A histidine on a helix near the amino terminus is the landmark of this site, lying between a polar stretch on one side and a small hydrophobic patch on the other. The target is a TraR/DksA family transcriptional regulator from a Porticoccaceae bacterium, possibly one domain of it, and the binder is a nanobody, numbered sequentially along its chain.

Target sequence: MMITQNNSKHFKEILLAMKCQILELNKTSEESKKPVLLDQSSIGRVSRVDAIQQQQMAEASSRRRLIKIKNIEIALNKIKLNEFGICIECGDDIALGRLEIDPTYTKCVNCA

Starting nanobody: EVQLVESGGGLVQAGGSLRLSCVASGIGANFDKAAWYRQPPGNERDWVATIYDELLFYADSVKGRFTVSRDNAKNTLYLQMNSLEPEDTATYYCWDRNNAIWGQGTLVTVSS

Structure prediction before any mutation:
Amino acid sequence: MMITQNNSKHFKEILLAMKCQILELNKTSEESKKPVLLDQSSIGRVSRVDAIQQQQMAEASSRRRLIKIKNIEIALNKIKLNEFGICIECGDDIALGRLEIDPTYTKCVNCA
Amino acid sequence: EVQLVESGGGLVQAGGSLRLSCVASGIGANFDKAAWYRQPPGNERDWVATIYDELLFYADSVKGRFTVSRDNAKNTLYLQMNSLEPEDTATYYCWDRNNAIWGQGTLVTVSS
């Protein structure tokens, strides 16, 4: 493996930090997604279609965050298996700078 | 165009201290997500310390001796290095995730 153990530990810490940040956003987003029983004045300014669209947009945002969490878990598991930082298509090392942008990347620049 | 310029390296006796600076030239630089790496002679680039928003992370070999910090008003990232050991001899590089760039490096030599 071309990635040092120390470099892998660094990316593990970043992945865990990313996960924590997303979980905090999910907690706040879940409170925003809770149906608000609109009083009559709020319903008069925001139609039911608008309320449904707002909830659908919030749910789509939550699904994107869940996908990101899954990708973080995959990357963390690759660290455990000593497979982190290897391009899934060509088997070359993913550059340190690219992993610093997003440690969940699975492809090198050439295969991406 | 943003450039990162490291400075503060030099020759120091074991047990001594140095403070490295990494100044971002150009518009929009900040160090919300940034790291220090080092490359010992003949070896691969190895992680030293990271700022990730409010979180600070350190390699085991430098914990308690090195402190990473930033002054975003001056577009500057710092590495305070205390209790230096000959094994700390390396070229030190900063990484700025917002601009996805490396600095040119500053050489630190620790004599016994």

All structures and changes in binding described here come from computational prediction, not from laboratory measurement.

In the starting complex, that histidine, the target's His10, packs against and hydrogen-bonds to the binder's Trp47 and Thr50. The binder's CDR2 continues along the helix to the target's Glu13, Ile14, Ala17 and Gln21, while CDR3 meets a second helical patch formed by the target's Gly97, Glu100 and Ile101. Each trial mutates the running best, initially the starting nanobody, and is compared with it.

The first trial, Phe57→Leu/Arg97→Asn, gives a far lower predicted affinity. The binder's Phe57, in CDR2, originally packs against the target's Glu13 and Ile14, and its Arg97, in CDR3, lies against the target's Glu100 and Ile101 and hydrogen-bonds to their backbone. The variant has no reliable pose, and with both patches altered, neither mutation can be blamed individually.

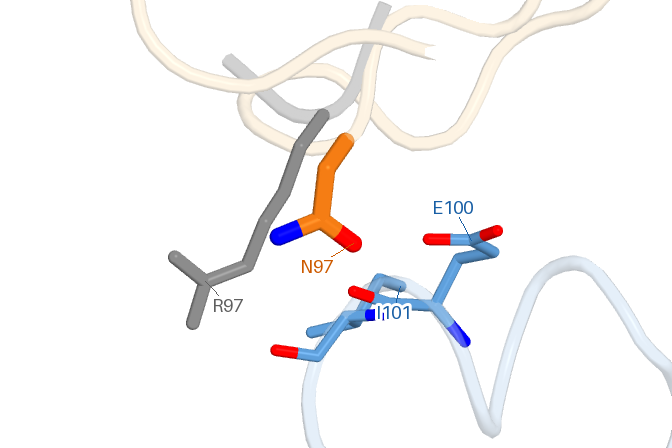
Arg97→Asn near the target's Glu100 and Ile101, overlaid on the earlier pose, with the old side chain gray, the new one orange and target residues blue. Each close-up shows one of several predicted models, with close polar atoms joined by dashes; the text goes by what most predictions agree on, which may be fewer bonds.

Phe57→Val alone is predicted to be very harmful, and the complex again cannot be modelled with confidence. Valine remains hydrophobic but is short and branched, so it probably cannot cover the target's Glu13 and Ile14 as the flat ring does.

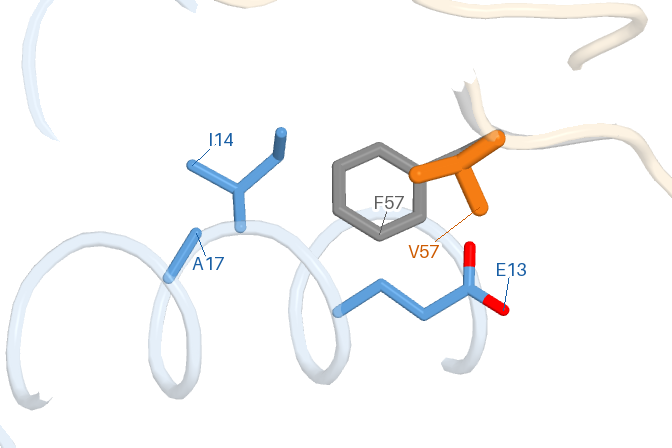
Phe57→Val, overlaid on the earlier pose, with the target's Glu13, Ile14 and Ala17.

With Arg97→Thr, predicted affinity rises. Threonine gives up the arginine's backbone hydrogen bonds and only grazes the target's Glu100 and Ile101, so the contacts do not explain the gain. A small polar residue may simply be easier to accommodate here. This variant becomes the running best.

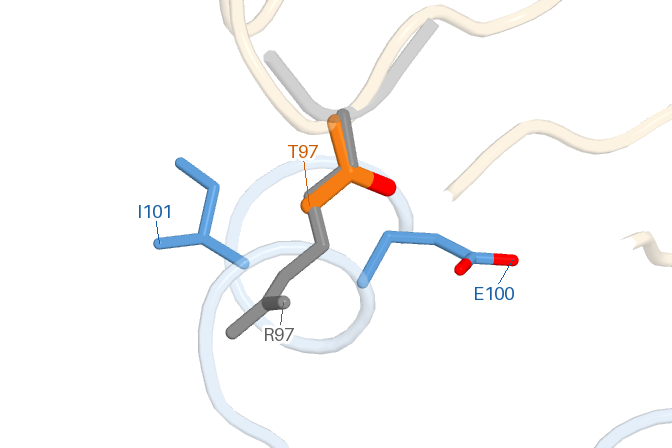
Arg97→Thr beside the target's Glu100 and Ile101.

Thr50→Val/Tyr52→Arg, both in CDR2, lowers predicted affinity sharply and leaves the binding mode uncertain. Valine resembles threonine in shape but cannot keep its hydrogen bond to the target's His10. Arginine puts a charge where the tyrosine ring rests on the target's nonpolar Ile14 and Ala17. Either could account for the loss.

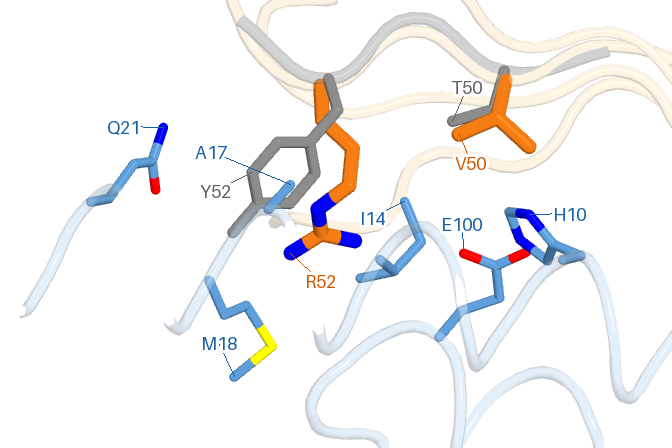
Thr50→Val/Tyr52→Arg, overlaid on the earlier pose, with target residues including His10, Ile14 and Ala17.

For Tyr52→Trp, predicted affinity is much lower. The nanobody adopts a different pose, in which tryptophan contacts the target's Met18, Lys68, Asp102 and Thr104 instead of Ile14 and Ala17. The double ring may be too large for the original space, suggesting that aromatic character alone is not enough.

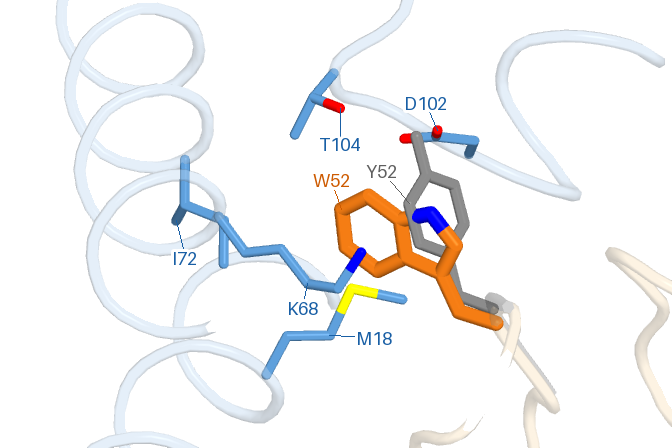
Tyr52→Trp, with the old binder overlaid on the new pose, among the target's Met18, Lys68, Ile72, Asp102 and Thr104.

Thr50→Gly/Trp95→Val is predicted to be strongly harmful, and no dependable pose emerges. Glycine removes the side chain that meets the target's His10, while valine replaces a broad CDR3 ring lying over the target's Gly97, Glu100 and Ile101. A helical glycine leaves room for a large ring to pack closely, which valine is unlikely to match, but the two effects cannot be separated.

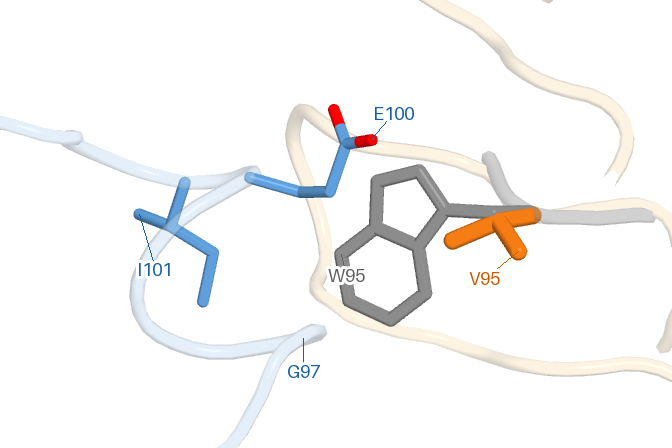
Trp95→Val, overlaid on the earlier pose, with the target's Gly97, Glu100 and Ile101.

On introducing Thr97→Leu, predicted affinity falls steeply. Threonine brushes the target's Glu100 and Ile101, whereas leucine brushes only Glu100. In the framework, the binder's Asp46 loses its hydrogen bond to the target's Thr4, and its Glu44 gains contact with the target's Met1. These modest shifts hardly explain so large a drop, although the added hydrophobic bulk evidently finds no new packing.

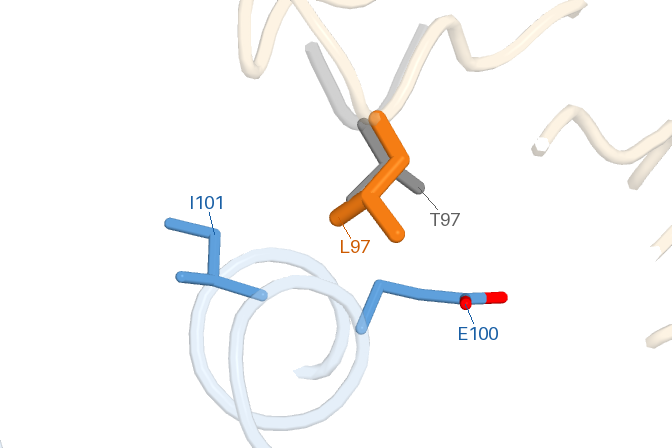
Thr97→Leu beside the target's Glu100 and Ile101.

Tyr52→Phe/Phe57→Ile leads to a much lower predicted affinity, with no convincing arrangement of the complex. Both original rings pack on the target's Ile14. The first mutation removes only a hydroxyl, while the second exchanges a ring for a branched chain, resembling the earlier valine substitution at that position.

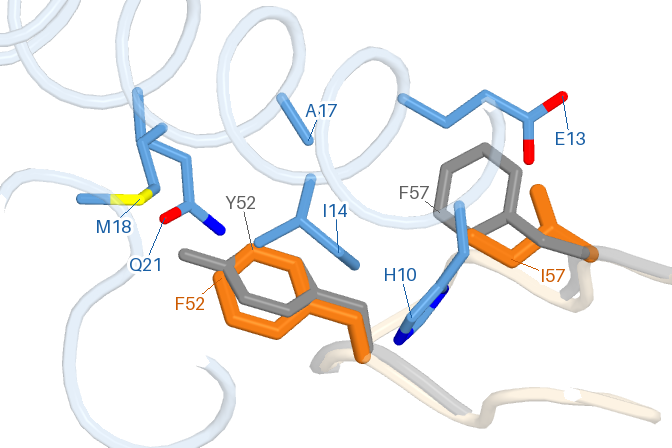
Tyr52→Phe/Phe57→Ile, overlaid on the earlier pose, with target residues including Glu13, Ile14 and Ala17.

The pair Tyr52→Thr/Leu55→Ile is predicted to be very harmful and yields no trustworthy pose. The binder's Leu55, also in CDR2, has only a glancing contact with the target's Ala17. Losing the tyrosine ring from Ile14 and Ala17 therefore seems the larger disturbance, though the trial does not isolate it.

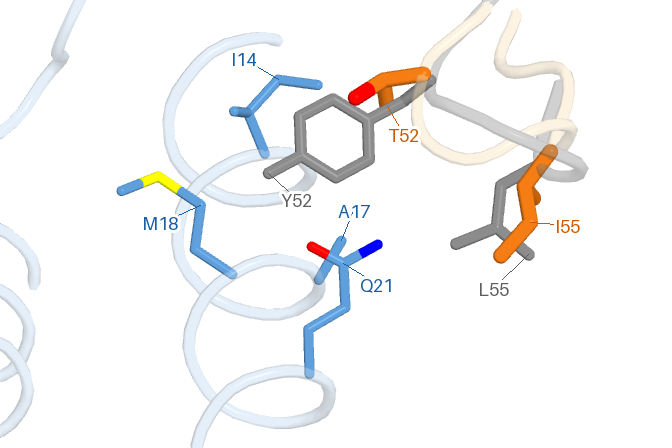
Tyr52→Thr/Leu55→Ile, overlaid on the earlier pose, with the target's Ile14, Ala17, Met18 and Gln21.

Tyr52→Phe by itself is predicted to be harmless, leaving the design about level with the running best. Phenylalanine keeps the packing on the target's Ile14 and Ala17 and also reaches Met18. The hydroxyl thus appears dispensable, which points to Phe57→Ile as the likely cause of the loss when the two are combined. With no clear gain, tyrosine stays.

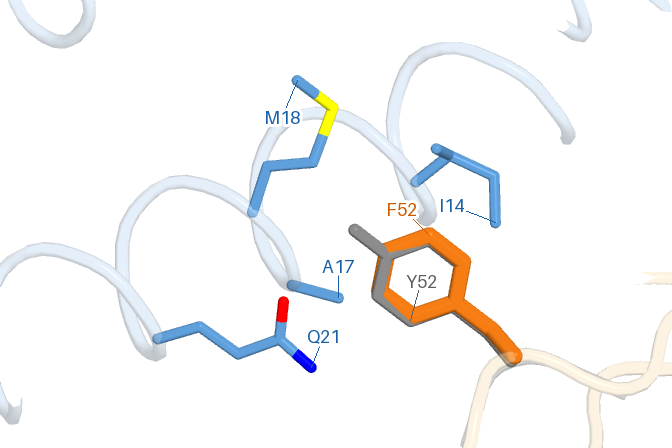
Tyr52→Phe with the target's Ile14, Ala17, Met18 and Gln21.

Predicted affinity falls with Ala100→Phe, in the binder's CDR3. Both side chains pack against the target's Ile101, and the ring finds no further partner. The contacts give no clear reason for the decline, though a methyl group may already fill the available room.

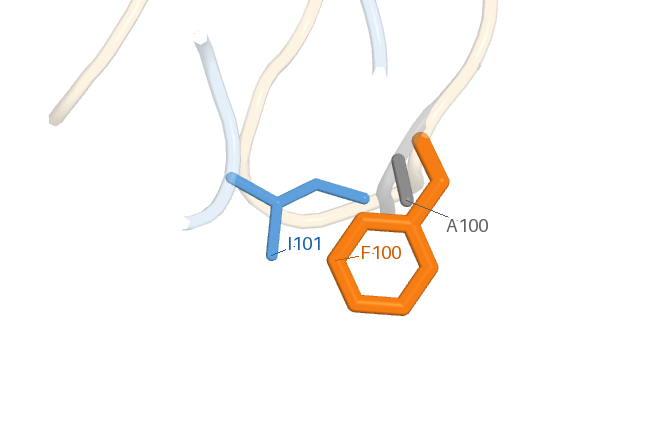
The binder's Ala100→Phe beside the target's Ile101.

With Asp53→Asn/Thr97→Tyr, predicted affinity is far lower. In CDR2, the aspartate's hydrogen bond to the target's Gln21 disappears, and asparagine makes no lasting contact. Tyrosine goes beyond threonine's light touch, packing against the target's Glu100 and hydrogen-bonding to it. New contacts clearly do not guarantee a better prediction, but this trial alone cannot assign the loss.

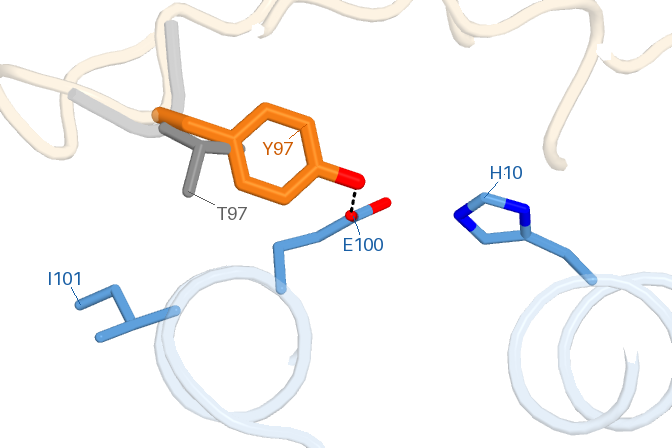
Thr97→Tyr with the target's His10, Glu100 and Ile101.

Lys33→Arg/Asp53→Asn raises predicted affinity. The binder's Lys33, in CDR1, has no stable target contact, whereas arginine hydrogen-bonds to the backbone of the target's Glu100 and Ile101, as Arg97 does in the starting nanobody. Its guanidinium group offers several donors well suited to backbone carbonyls. The bond from position 53 to the target's Gln21 is again lost, and the binder's Glu44 comes to rest on the target's Met1.

Arg33 is a plausible source of the gain, but neither mutation is tested alone. Since Asn53 is tolerated here, Tyr97 becomes the likelier cause of the preceding loss. Both mutations join Thr97 in the running best.

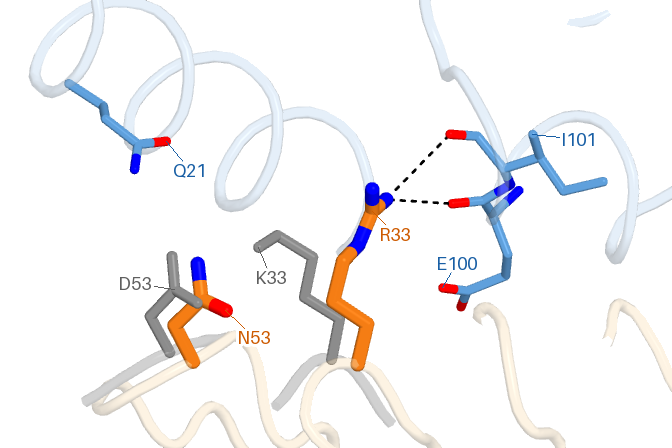
Lys33→Arg/Asp53→Asn with the target's Gln21, Glu100 and Ile101.

Arg33→Tyr/Tyr52→Asn makes predicted affinity fall a long way, and the nanobody cannot be placed reliably. One mutation removes the guanidinium that bonds to the target's Glu100 and Ile101 backbone. The other sets a small polar amide where a ring covers Ile14 and Ala17. Their shares of the loss are unknown.

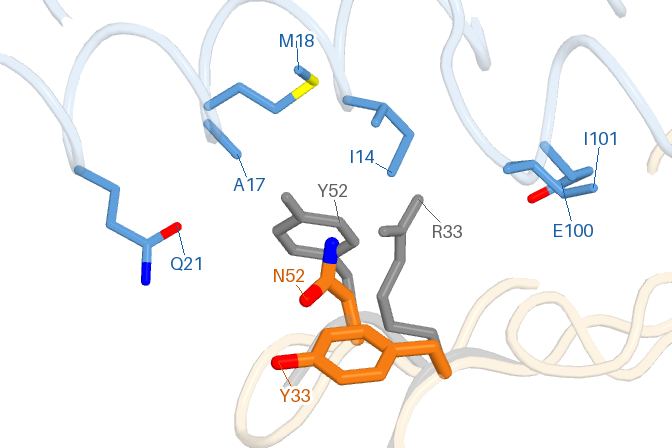
Arg33→Tyr/Tyr52→Asn, overlaid on the earlier pose, with target residues including Ile14, Ala17, Glu100 and Ile101.

Tyr52→Lys gives a lower predicted affinity. Lysine still packs on the target's Ile14 but loses Ala17, which the binder's Phe57 now contacts. Its aliphatic stem probably stands in for part of the ring, while a flexible, charged chain suits this nonpolar surface less well.

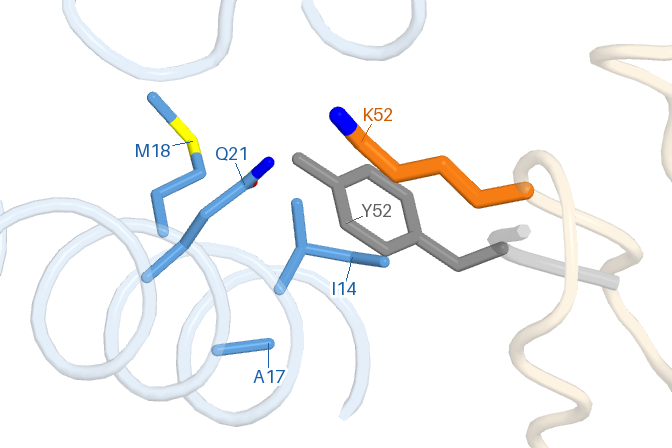
Tyr52→Lys with the target's Ile14, Ala17, Met18 and Gln21.

Tyr58→His leaves predicted affinity essentially unchanged. Although this CDR2 position adjoins the binder's Phe57, neither side chain makes a persistent contact with the target, which probably explains the tolerance. The mutation is not carried forward.

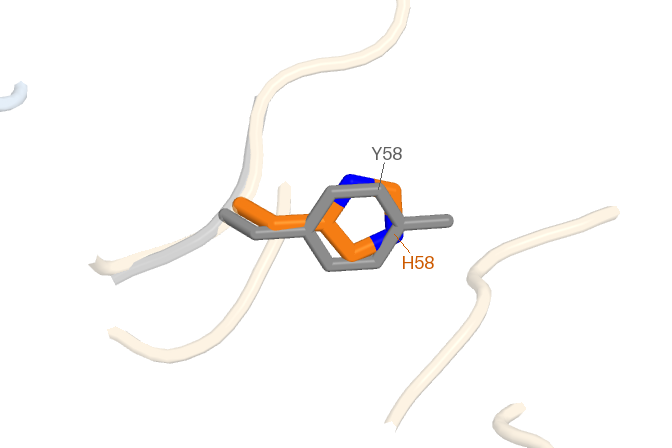
Tyr58→His, with no target residue near enough to be drawn.

The best design overall carries Lys33→Arg/Asp53→Asn/Arg97→Thr. Its predicted affinity is far higher than that of the starting nanobody, and its interface is modelled with confidence, with Thr97 now packing against the target's Ile101.

Final nanobody: EVQLVESGGGLVQAGGSLRLSCVASGIGANFDRAAWYRQPPGNERDWVATIYNELLFYADSVKGRFTVSRDNAKNTLYLQMNSLEPEDTATYYCWDTNNAIWGQGTLVTVSS

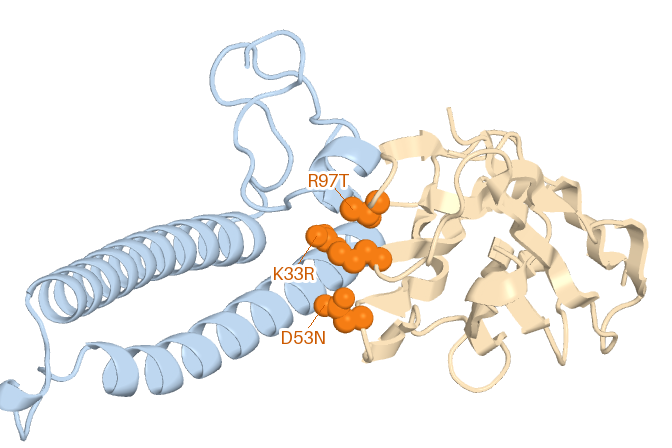
The whole final complex, with the target pale blue, the binder pale orange and the side chains that differ from the start as orange spheres.

Along the target's amino-terminal helix, the predictions favor single aromatic rings: tyrosine or phenylalanine at binder position 52, over Ile14 and Ala17, and phenylalanine at 57, over Glu13 and Ile14. At the second patch, they favor a design in which Arg33 donates hydrogen bonds to the backbone of the target's Glu100 and Ile101, with a small threonine at binder position 97 and alanine at 100. The binder's Thr50, with its hydroxyl for the target's His10, and its Trp95, with a broad ring for the target's Gly97, seem worth keeping, though both are changed only in pairs.

The framework supplies further contacts that no mutation tests. The binder's Tyr37 meets the target's Leu96 and Glu100, its residues 45 to 47 hydrogen-bond to the target's Thr4, Asn6, Asn7 and His10, and its Asp60 forms a salt bridge with the target's Lys9. The hydrogen bond to the target's Gln21 appears expendable. The predictions argue against tryptophan or lysine at binder position 52, branched aliphatic side chains at 57, and hydrophobic bulk at 97 or 100.